Student: A methionine sits on a strand in the middle of this site, with both charged and greasy side chains around it. The target is a DUF2690 domain-containing protein from Streptomyces, and the binder is a nanobody.

Target sequence: MEPTATVCAQDATTAYTGRGYGVLVELRYSARCHAAWARMSGTSPGDRIMLTVQYDEENSQEYRQQTGKTAHTPMAHVDSLTGVQACAIVEGRGTVCATTQATSATTRP

Starting nanobody: QVQLVESGGGSVQAGGSLRLSCAASGSKYRLNLMGWFRQAPGKEREGVAALITRFGDTYYANSVKGRFTVSLDNAKNTVYLQMNSLKPEDTALYYCAATNGLSDEPLSPSSYKYWGQGTQVTVSA

The two are predicted to dock like this:
Amino acid sequence: MEPTATVCAQDATTAYTGRGYGVLVELRYSARCHAAWARMSGTSPGDRIMLTVQYDEENSQEYRQQTGKTAHTPMAHVDSLTGVQACAIVEGRGTVCATTQATSATTRP
Amino acid sequence: QVQLVESGGGSVQAGGSLRLSCAASGSKYRLNLMGWFRQAPGKEREGVAALITRFGDTYYANSVKGRFTVSLDNAKNTVYLQMNSLKPEDTALYYCAATNGLSDEPLSPSSYKYWGQGTQVTVSA
């Protein structure tokens, strides 16, 4: 399910971030919805965003950016972020993974 | 439980070619990142090539770019390393490695959870 089509995006926080190649990757989490998704920004069409649920491959999500400068995966239902990973595959450059724990001061609207 | 079995190693003269295979079995979850590593006597294990199995993106050490090609046969859960224009400095024990997630350091040994036993490649002058 698309995170922007639900209330889950309204209460979501960024749990982890990663930066490289001018790209920002975020692991987004809604405790209310028990849902996670990956978001990337500073990207271009052709770049891919992936949410890997390592213990539940069928629950992993992916998306290839078609337009604009941002994209995100569909939501995955998860009860915790253990074994959950967000990565962007920046075409022609490399991979950026969200490995830096975000602080509450940097993630509050 | 996850087993990686390498094959295809051997001896070849400089300028020759070899193709290594790594058959993966026993994984309950998708192995999203697979790679090849090598270790020469007295040296640290180093990354050679890696592949993202879902998308097919590849990574190569600078020393092998243009000579080596990593590929995947999804139907057989088998990753290959085609090694062309081999040099004596390519002599090493070659390992297959895999892990469930992706990594921003796909040529680092620390990115990989599962390892094969290795297959020897020897390139004579």

How do they meet, numbering each chain sequentially?

Tutor: That methionine is the target's Met50. The nanobody's CDR2 covers it and the target's Arg48, Glu62 and Ile89, CDR1 reaches the target's Gln54, Tyr55 and Glu57, and CDR3 lies against strands bearing Gln85, Cys87 and Val96. All structures and binding effects here are model predictions, so experiments might show something different.

Student: Does Y29L/F55V raise, lower or preserve binding?

Tutor: It lowers predicted binding sharply, leaving no reliable pose. The binder's Tyr29, in CDR1, rests on the target's Gln54 and Tyr55 and hydrogen-bonds to the Tyr55 backbone. Its Phe55, in CDR2, covers the target's Arg48, Met50, Glu62 and Ile89. Both rings go at once, so neither loss can be singled out.

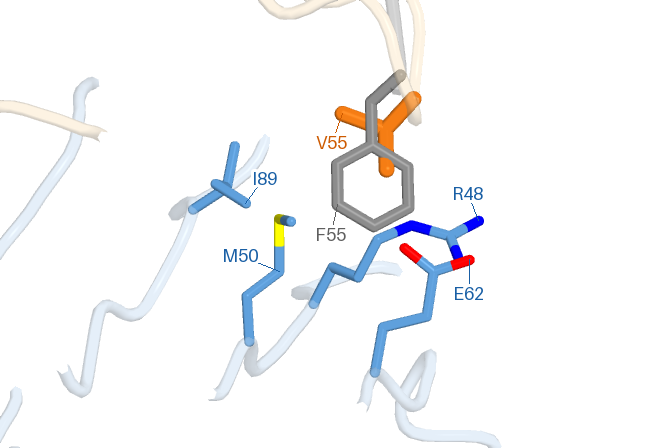
F55V beside the target's Arg48, Met50, Glu62 and Ile89, with the old side chain gray, the new one orange and target residues blue. Dashes in these pictures mark polar contacts in a single prediction; only those that persist from model to model count as bonds in the text.

Student: Is R54K/D104S likely to hurt the interaction?

Tutor: No, it is predicted to help, and this becomes the best design so far. In CDR2, Arg54 forms salt bridges with the target's Glu57 and Glu62. Lysine keeps the Glu62 bridge, while the binder's Arg30 picks up Glu57. In CDR3, Asp104 lies against the target's Val96, whereas serine grazes Thr95 and Cys97. Sharing out the glutamates may help, as may removing a charge beside valine.

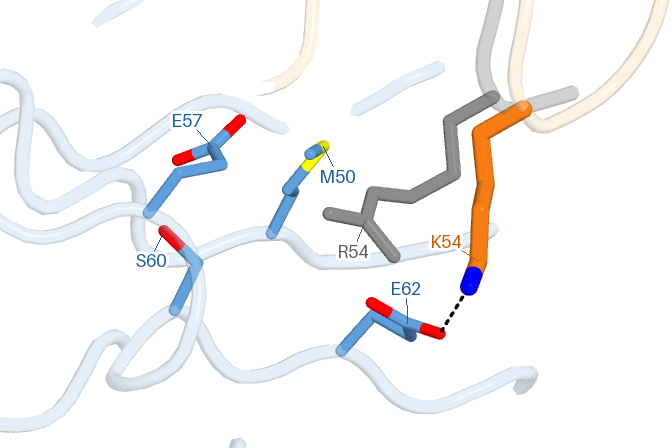
R54K with the target's Met50, Glu57, Ser60 and Glu62.

Student: Does G101V/L102E gain or lose affinity against that design?

Tutor: It loses a great deal of predicted affinity and has no dependable pose. In CDR3, Gly101 only brushes the target's Gln85, but Leu102 nestles against Cys87 and Ile89, its backbone hydrogen-bonding to Gln85. Burying a carboxylate on that greasy patch is probably costly, though the valine could contribute.

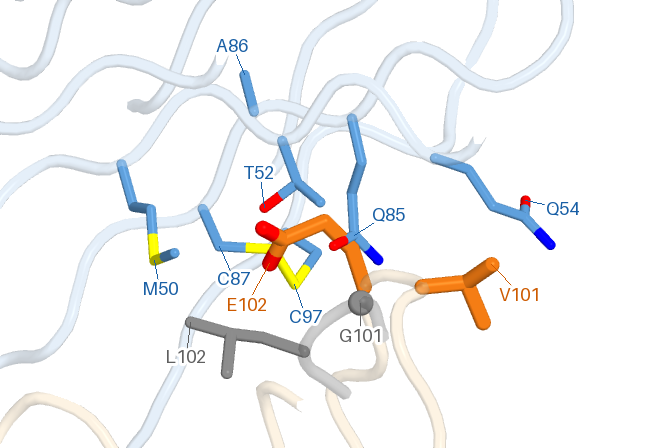
G101V/L102E laid onto the earlier design's pose, with the target's Met50, Gln85, Cys87 and Cys97.

Student: Does binding rise after R30S?

Tutor: No, it stays about flat in the model, so we keep Arg30. This CDR1 arginine forms a salt bridge with the target's helical Glu57. Serine substitutes hydrogen bonds to the same glutamate, and the binder's Ser104 gains one to the target's Cys97 backbone, which may together compensate.

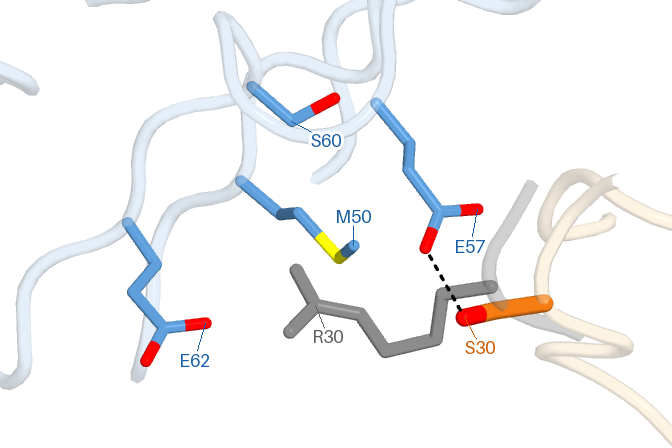
R30S with the target's Met50, Glu57, Ser60 and Glu62.

Student: Would binding suffer with N100T?

Tutor: No, it is expected to hold steady, and Asn100 stays. That CDR3 asparagine leans on the target's Gln54, while threonine only skims Thr52 and Gln54. The contact seems to be worth little.

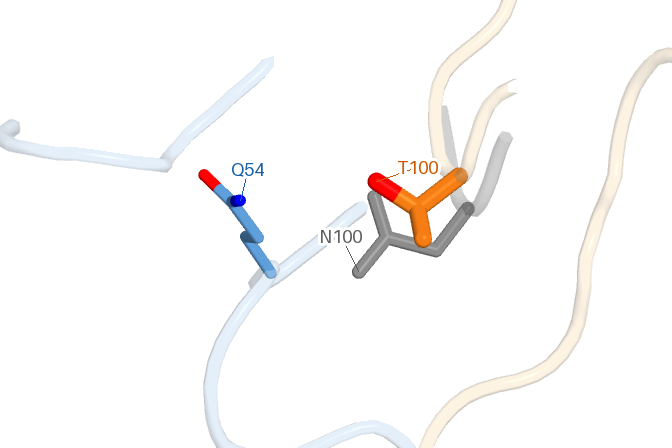
N100T with the target's Gln54.

Student: Does Y29E/F55P leave affinity intact?

Tutor: No, predicted affinity plummets, and the model cannot place the binder with confidence. Glutamate replaces the ring lying on the target's Tyr55, and proline replaces the one over Arg48, Glu62 and Ile89. Proline also constrains the backbone, but this pair cannot tell us which mutation does the damage.

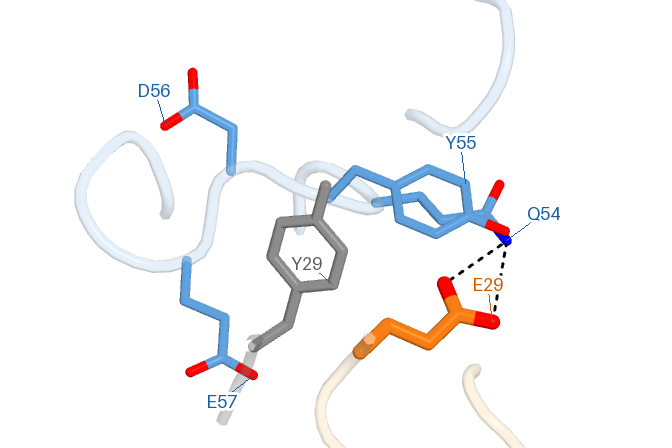
Y29E with the target's Gln54, Tyr55, Asp56 and Glu57.

Student: Which way does R30L/F55L move binding?

Tutor: Far downward, by prediction. Leu30 still touches the target's Glu57 but cannot form a salt bridge. Leu55 contacts Met50 in place of the target's Arg48, Glu62 and Ile89, and the binder's Ile52 comes off Ile89 too, despite new polar contacts elsewhere. Since position 30 tolerates serine, I suspect the lost ring, without being able to clear Leu30.

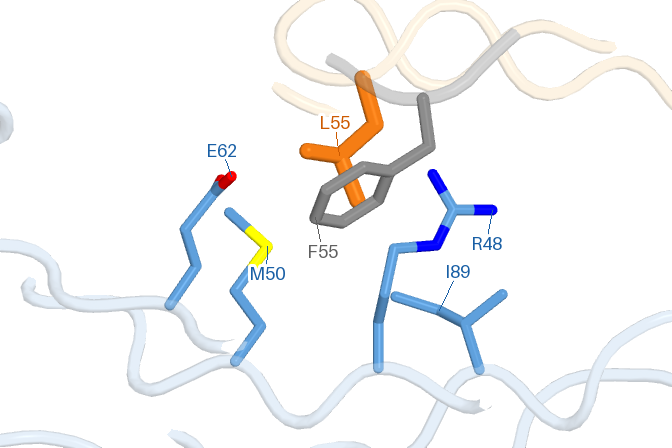
F55L with the target's Arg48, Met50, Glu62 and Ile89.

Student: Is Y59L likely to weaken the interaction?

Tutor: No, the modelled interaction stays about the same, and the mutation is not kept. Tyr59, in CDR2, hydrogen-bonds to the target's Thr95, while leucine makes no lasting contact. That bond looks dispensable, although the binder's Ser104 again gains a bond to the target's Cys97 backbone.

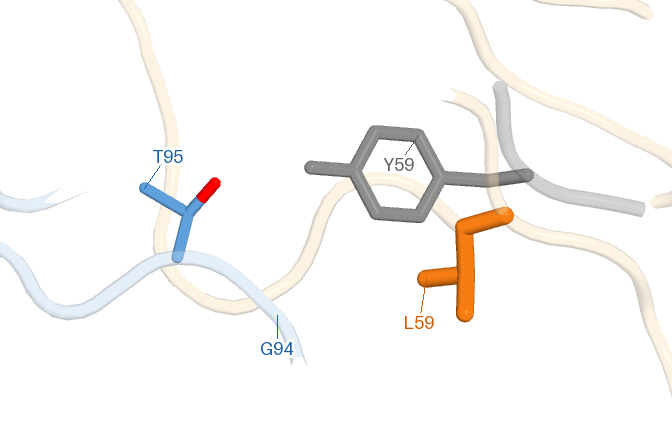
Y59L with the target's Gly94 and Thr95.

Student: Does the K54W/L102N variant gain or lose affinity?

Tutor: It is predicted to lose heavily, with no credible pose. Tryptophan removes the binder's salt bridge to the target's Glu62 and adds bulk, while asparagine brings a polar amide to the target's Cys87 and Ile89. Either mismatch could be enough.

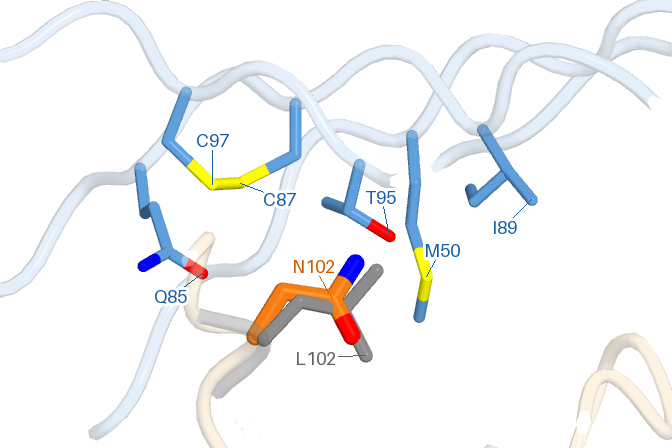
L102N, with the variant laid onto the earlier design's pose, near the target's Met50, Cys87 and Ile89.

Student: Does binding go up with F55D?

Tutor: No, computed binding falls steeply and no convincing pose remains. This mutation isolates the binder's Phe55. Aspartate might seem a partner for the target's Arg48, but it would also sit near Glu62 and Ile89. A broad, uncharged ring probably fits because it can lie across both the isoleucine and the hydrocarbon stems of the charged residues.

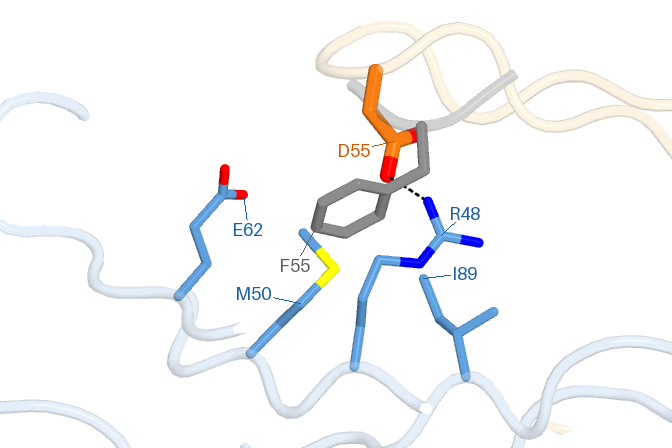
F55D with the target's Arg48, Met50, Glu62 and Ile89.

Student: If we make G101R/L102R, does binding suffer?

Tutor: Yes, severely in the prediction, and the pose becomes uncertain. Two long, charged side chains replace a glycine near the target's Gln85 and the leucine on Cys87 and Ile89. Acidic, neutral polar and basic replacements for Leu102 all accompany large losses, suggesting a need for hydrophobicity, though each comes with a second mutation.

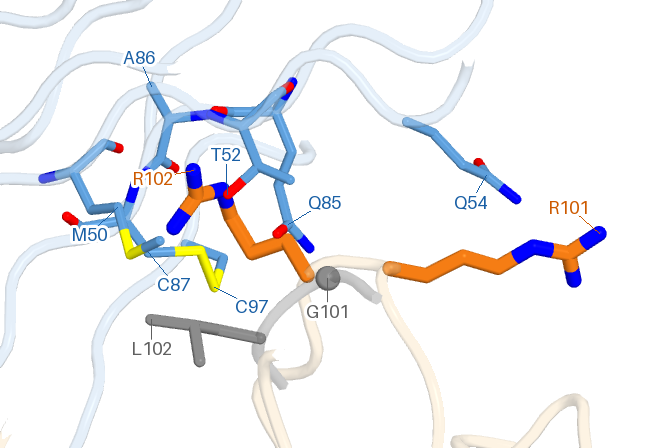
G101R/L102R laid onto the earlier design's pose, with the target's Met50, Thr52, Gln85 and Cys87.

Student: Is affinity intact after Y29H?

Tutor: Yes, predicted affinity is essentially intact, and we stay with tyrosine. Histidine still lies against the target's Tyr55 but gives up the hydrogen bond to its backbone. A smaller ring apparently suffices without that bond.

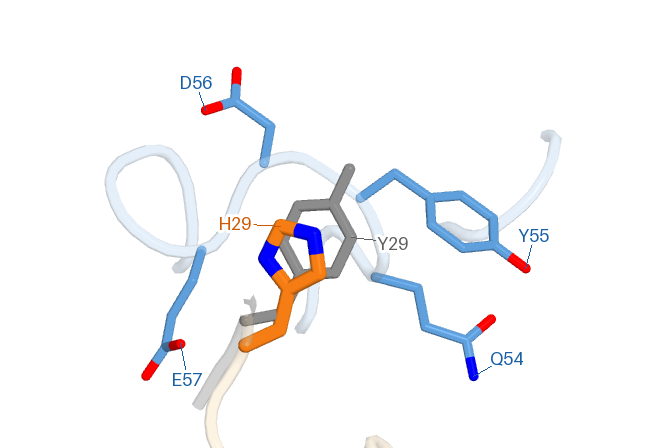
Y29H with the target's Gln54, Tyr55, Asp56 and Glu57.

Student: Does N32H raise binding, lower it or preserve it?

Tutor: It raises predicted binding, giving a new best design so far. Asn32, in CDR1, hardly reaches the target's Met50, Thr52 and Glu57. Histidine packs against the first two and hydrogen-bonds to the third, so its polar ring plausibly suits both kinds of neighbor. Elsewhere, the binder's Ser104 gains its bond to the target's Cys97, while Tyr29 loses its backbone bond and Lys54 some packing.

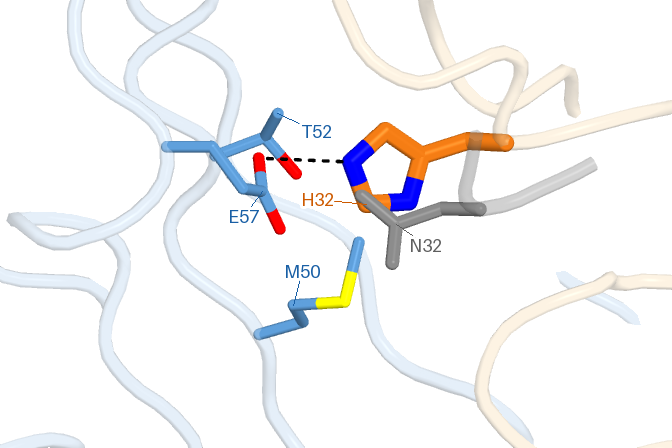
N32H with the target's Met50, Thr52 and Glu57.

Student: Is K54S likely to hurt?

Tutor: Yes, the model says it does, so lysine stays. In the current design, the binder's Lys54 forms salt bridges with both the target's Glu57 and Glu62. Serine, short and neutral, makes only glancing contact with Met50 and Glu62. This acidic spot seems to call for a long, positive side chain.

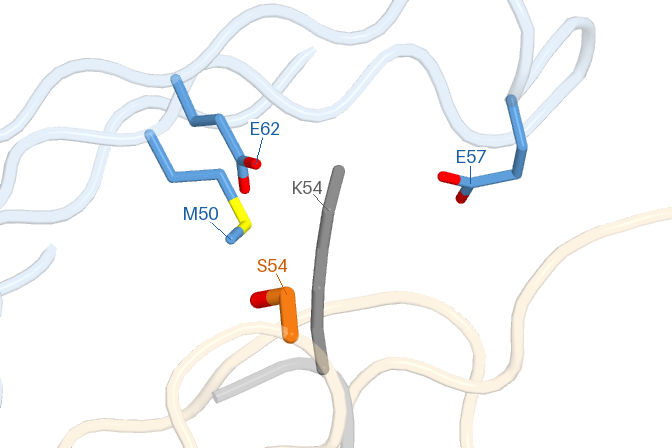
K54S with the target's Met50, Glu57 and Glu62.

Student: Does G101L/E105I gain or lose affinity?

Tutor: It gains predicted affinity and takes over as the best design so far. Where the binder's glycine scarcely meets the target's Gln85, leucine fills in against Thr52, Gln54 and Gln85. Position 105, also in CDR3, has no steady contact before or after. The added packing is the visible explanation, but removing the glutamate could matter indirectly. It also suggests that the earlier losses with valine or arginine at 101 do not reflect a need for glycine.

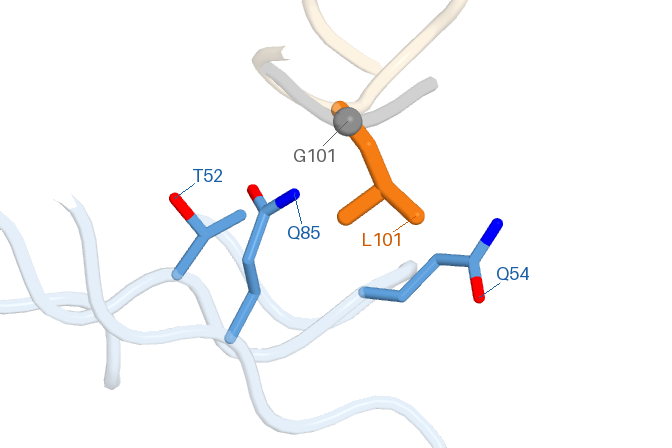
G101L with the target's Thr52, Gln54 and Gln85.

Student: Does binding rise after Y59S?

Tutor: Yes, it rises in the model, and serine joins the best design so far. The binder's Tyr59 now rests on the target's Gly94 and hydrogen-bonds to Thr95, while serine has no stable contact. The contacts do not explain the gain, particularly as leucine also loses touch here and is neutral in the earlier design.

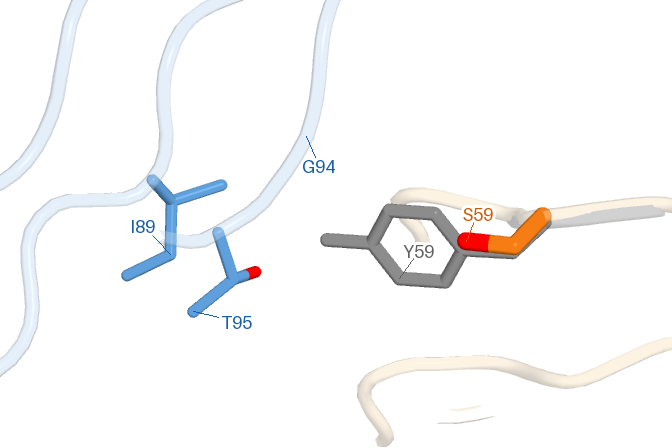
Y59S with the target's Ile89, Gly94 and Thr95.

Student: Would binding suffer with H32N/P106T?

Tutor: Yes, predicted binding suffers badly. Returning to asparagine gives up the histidine's packing on the target's Met50 and its hydrogen bond to Glu57, which fits the earlier gain from N32H. Neither proline nor threonine at 106 holds a target contact, but losing proline may loosen CDR3 and add to the damage.

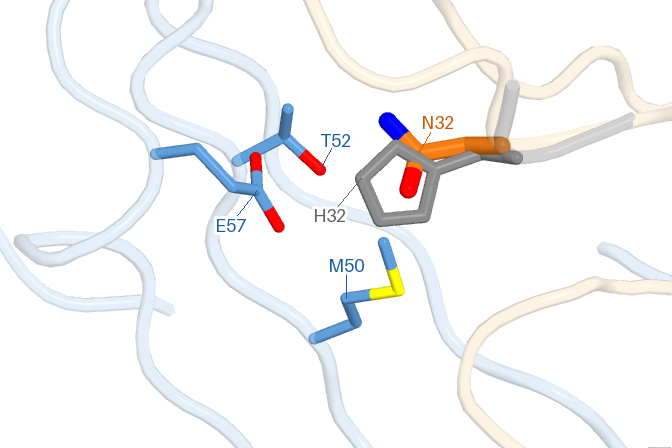
H32N with the target's Met50, Thr52 and Glu57.

Student: Does I52Q leave affinity intact?

Tutor: No, computed affinity drops a long way. The binder's Ile52, in CDR2, sits against the target's Ile89, and glutamine finds no steady partner. The binder also loses Leu102's packing on Ile89, Lys54's packing on Glu62 and Asp57's salt bridge to Arg48. This one hydrophobic contact seems to hold several others in position.

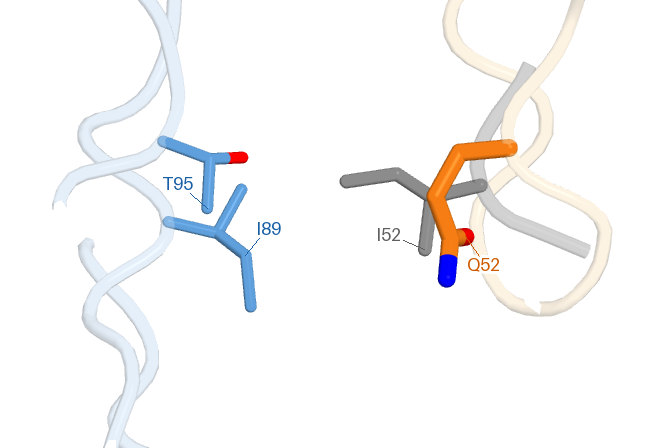
I52Q with the target's Ile89 and Thr95.

Student: Which design comes out best overall?

Tutor: The one carrying N32H/R54K/Y59S/G101L/D104S/E105I, which has a confidently modelled interface and is predicted to bind far better than the start.

Final nanobody: QVQLVESGGGSVQAGGSLRLSCAASGSKYRLHLMGWFRQAPGKEREGVAALITKFGDTSYANSVKGRFTVSLDNAKNTVYLQMNSLKPEDTALYYCAATNLLSSIPLSPSSYKYWGQGTQVTVSA

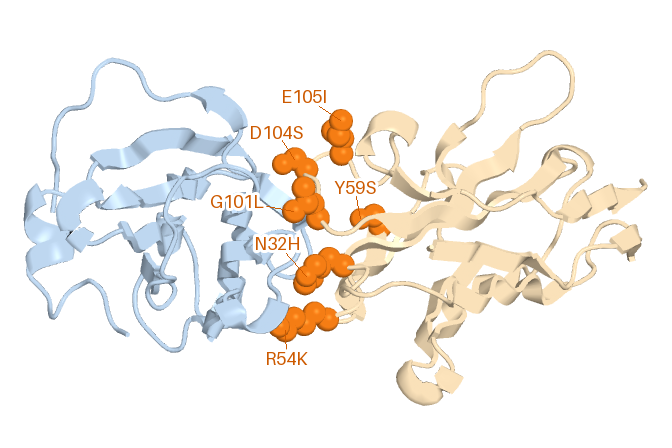
The final complex, with the target pale blue, the binder pale orange and the side chains that differ from the start as orange spheres.

Student: What does this target want from a binder?

Tutor: The predictions favor hydrophobic cover over the target's Met50, Cys87 and Ile89, supplied by the binder's Ile52, Phe55 and Leu102. The evidence is direct for the first two and rests on paired mutations for the leucine. They also favor matching the target's charges, with the binder's Lys54 between Glu57 and Glu62, and its His32 linking Met50 to Glu57. The binder's Asp57 pairs with the target's Arg48, though it lies near the like-charged Glu91 and no variant tests it.

In CDR3, the favored design has leucine at 101 against the target's Thr52, Gln54 and Gln85, and serine at 104 bonding to the backbone of Thr95 and Cys97, each arriving with another mutation. Binder positions 29, 30 and 100 tolerate histidine, serine and threonine respectively, and 59 does better with serine than tyrosine. The predictions argue against putting polar or charged side chains on the hydrophobic patch, giving up the ring at 55, or removing the positive charge at 54.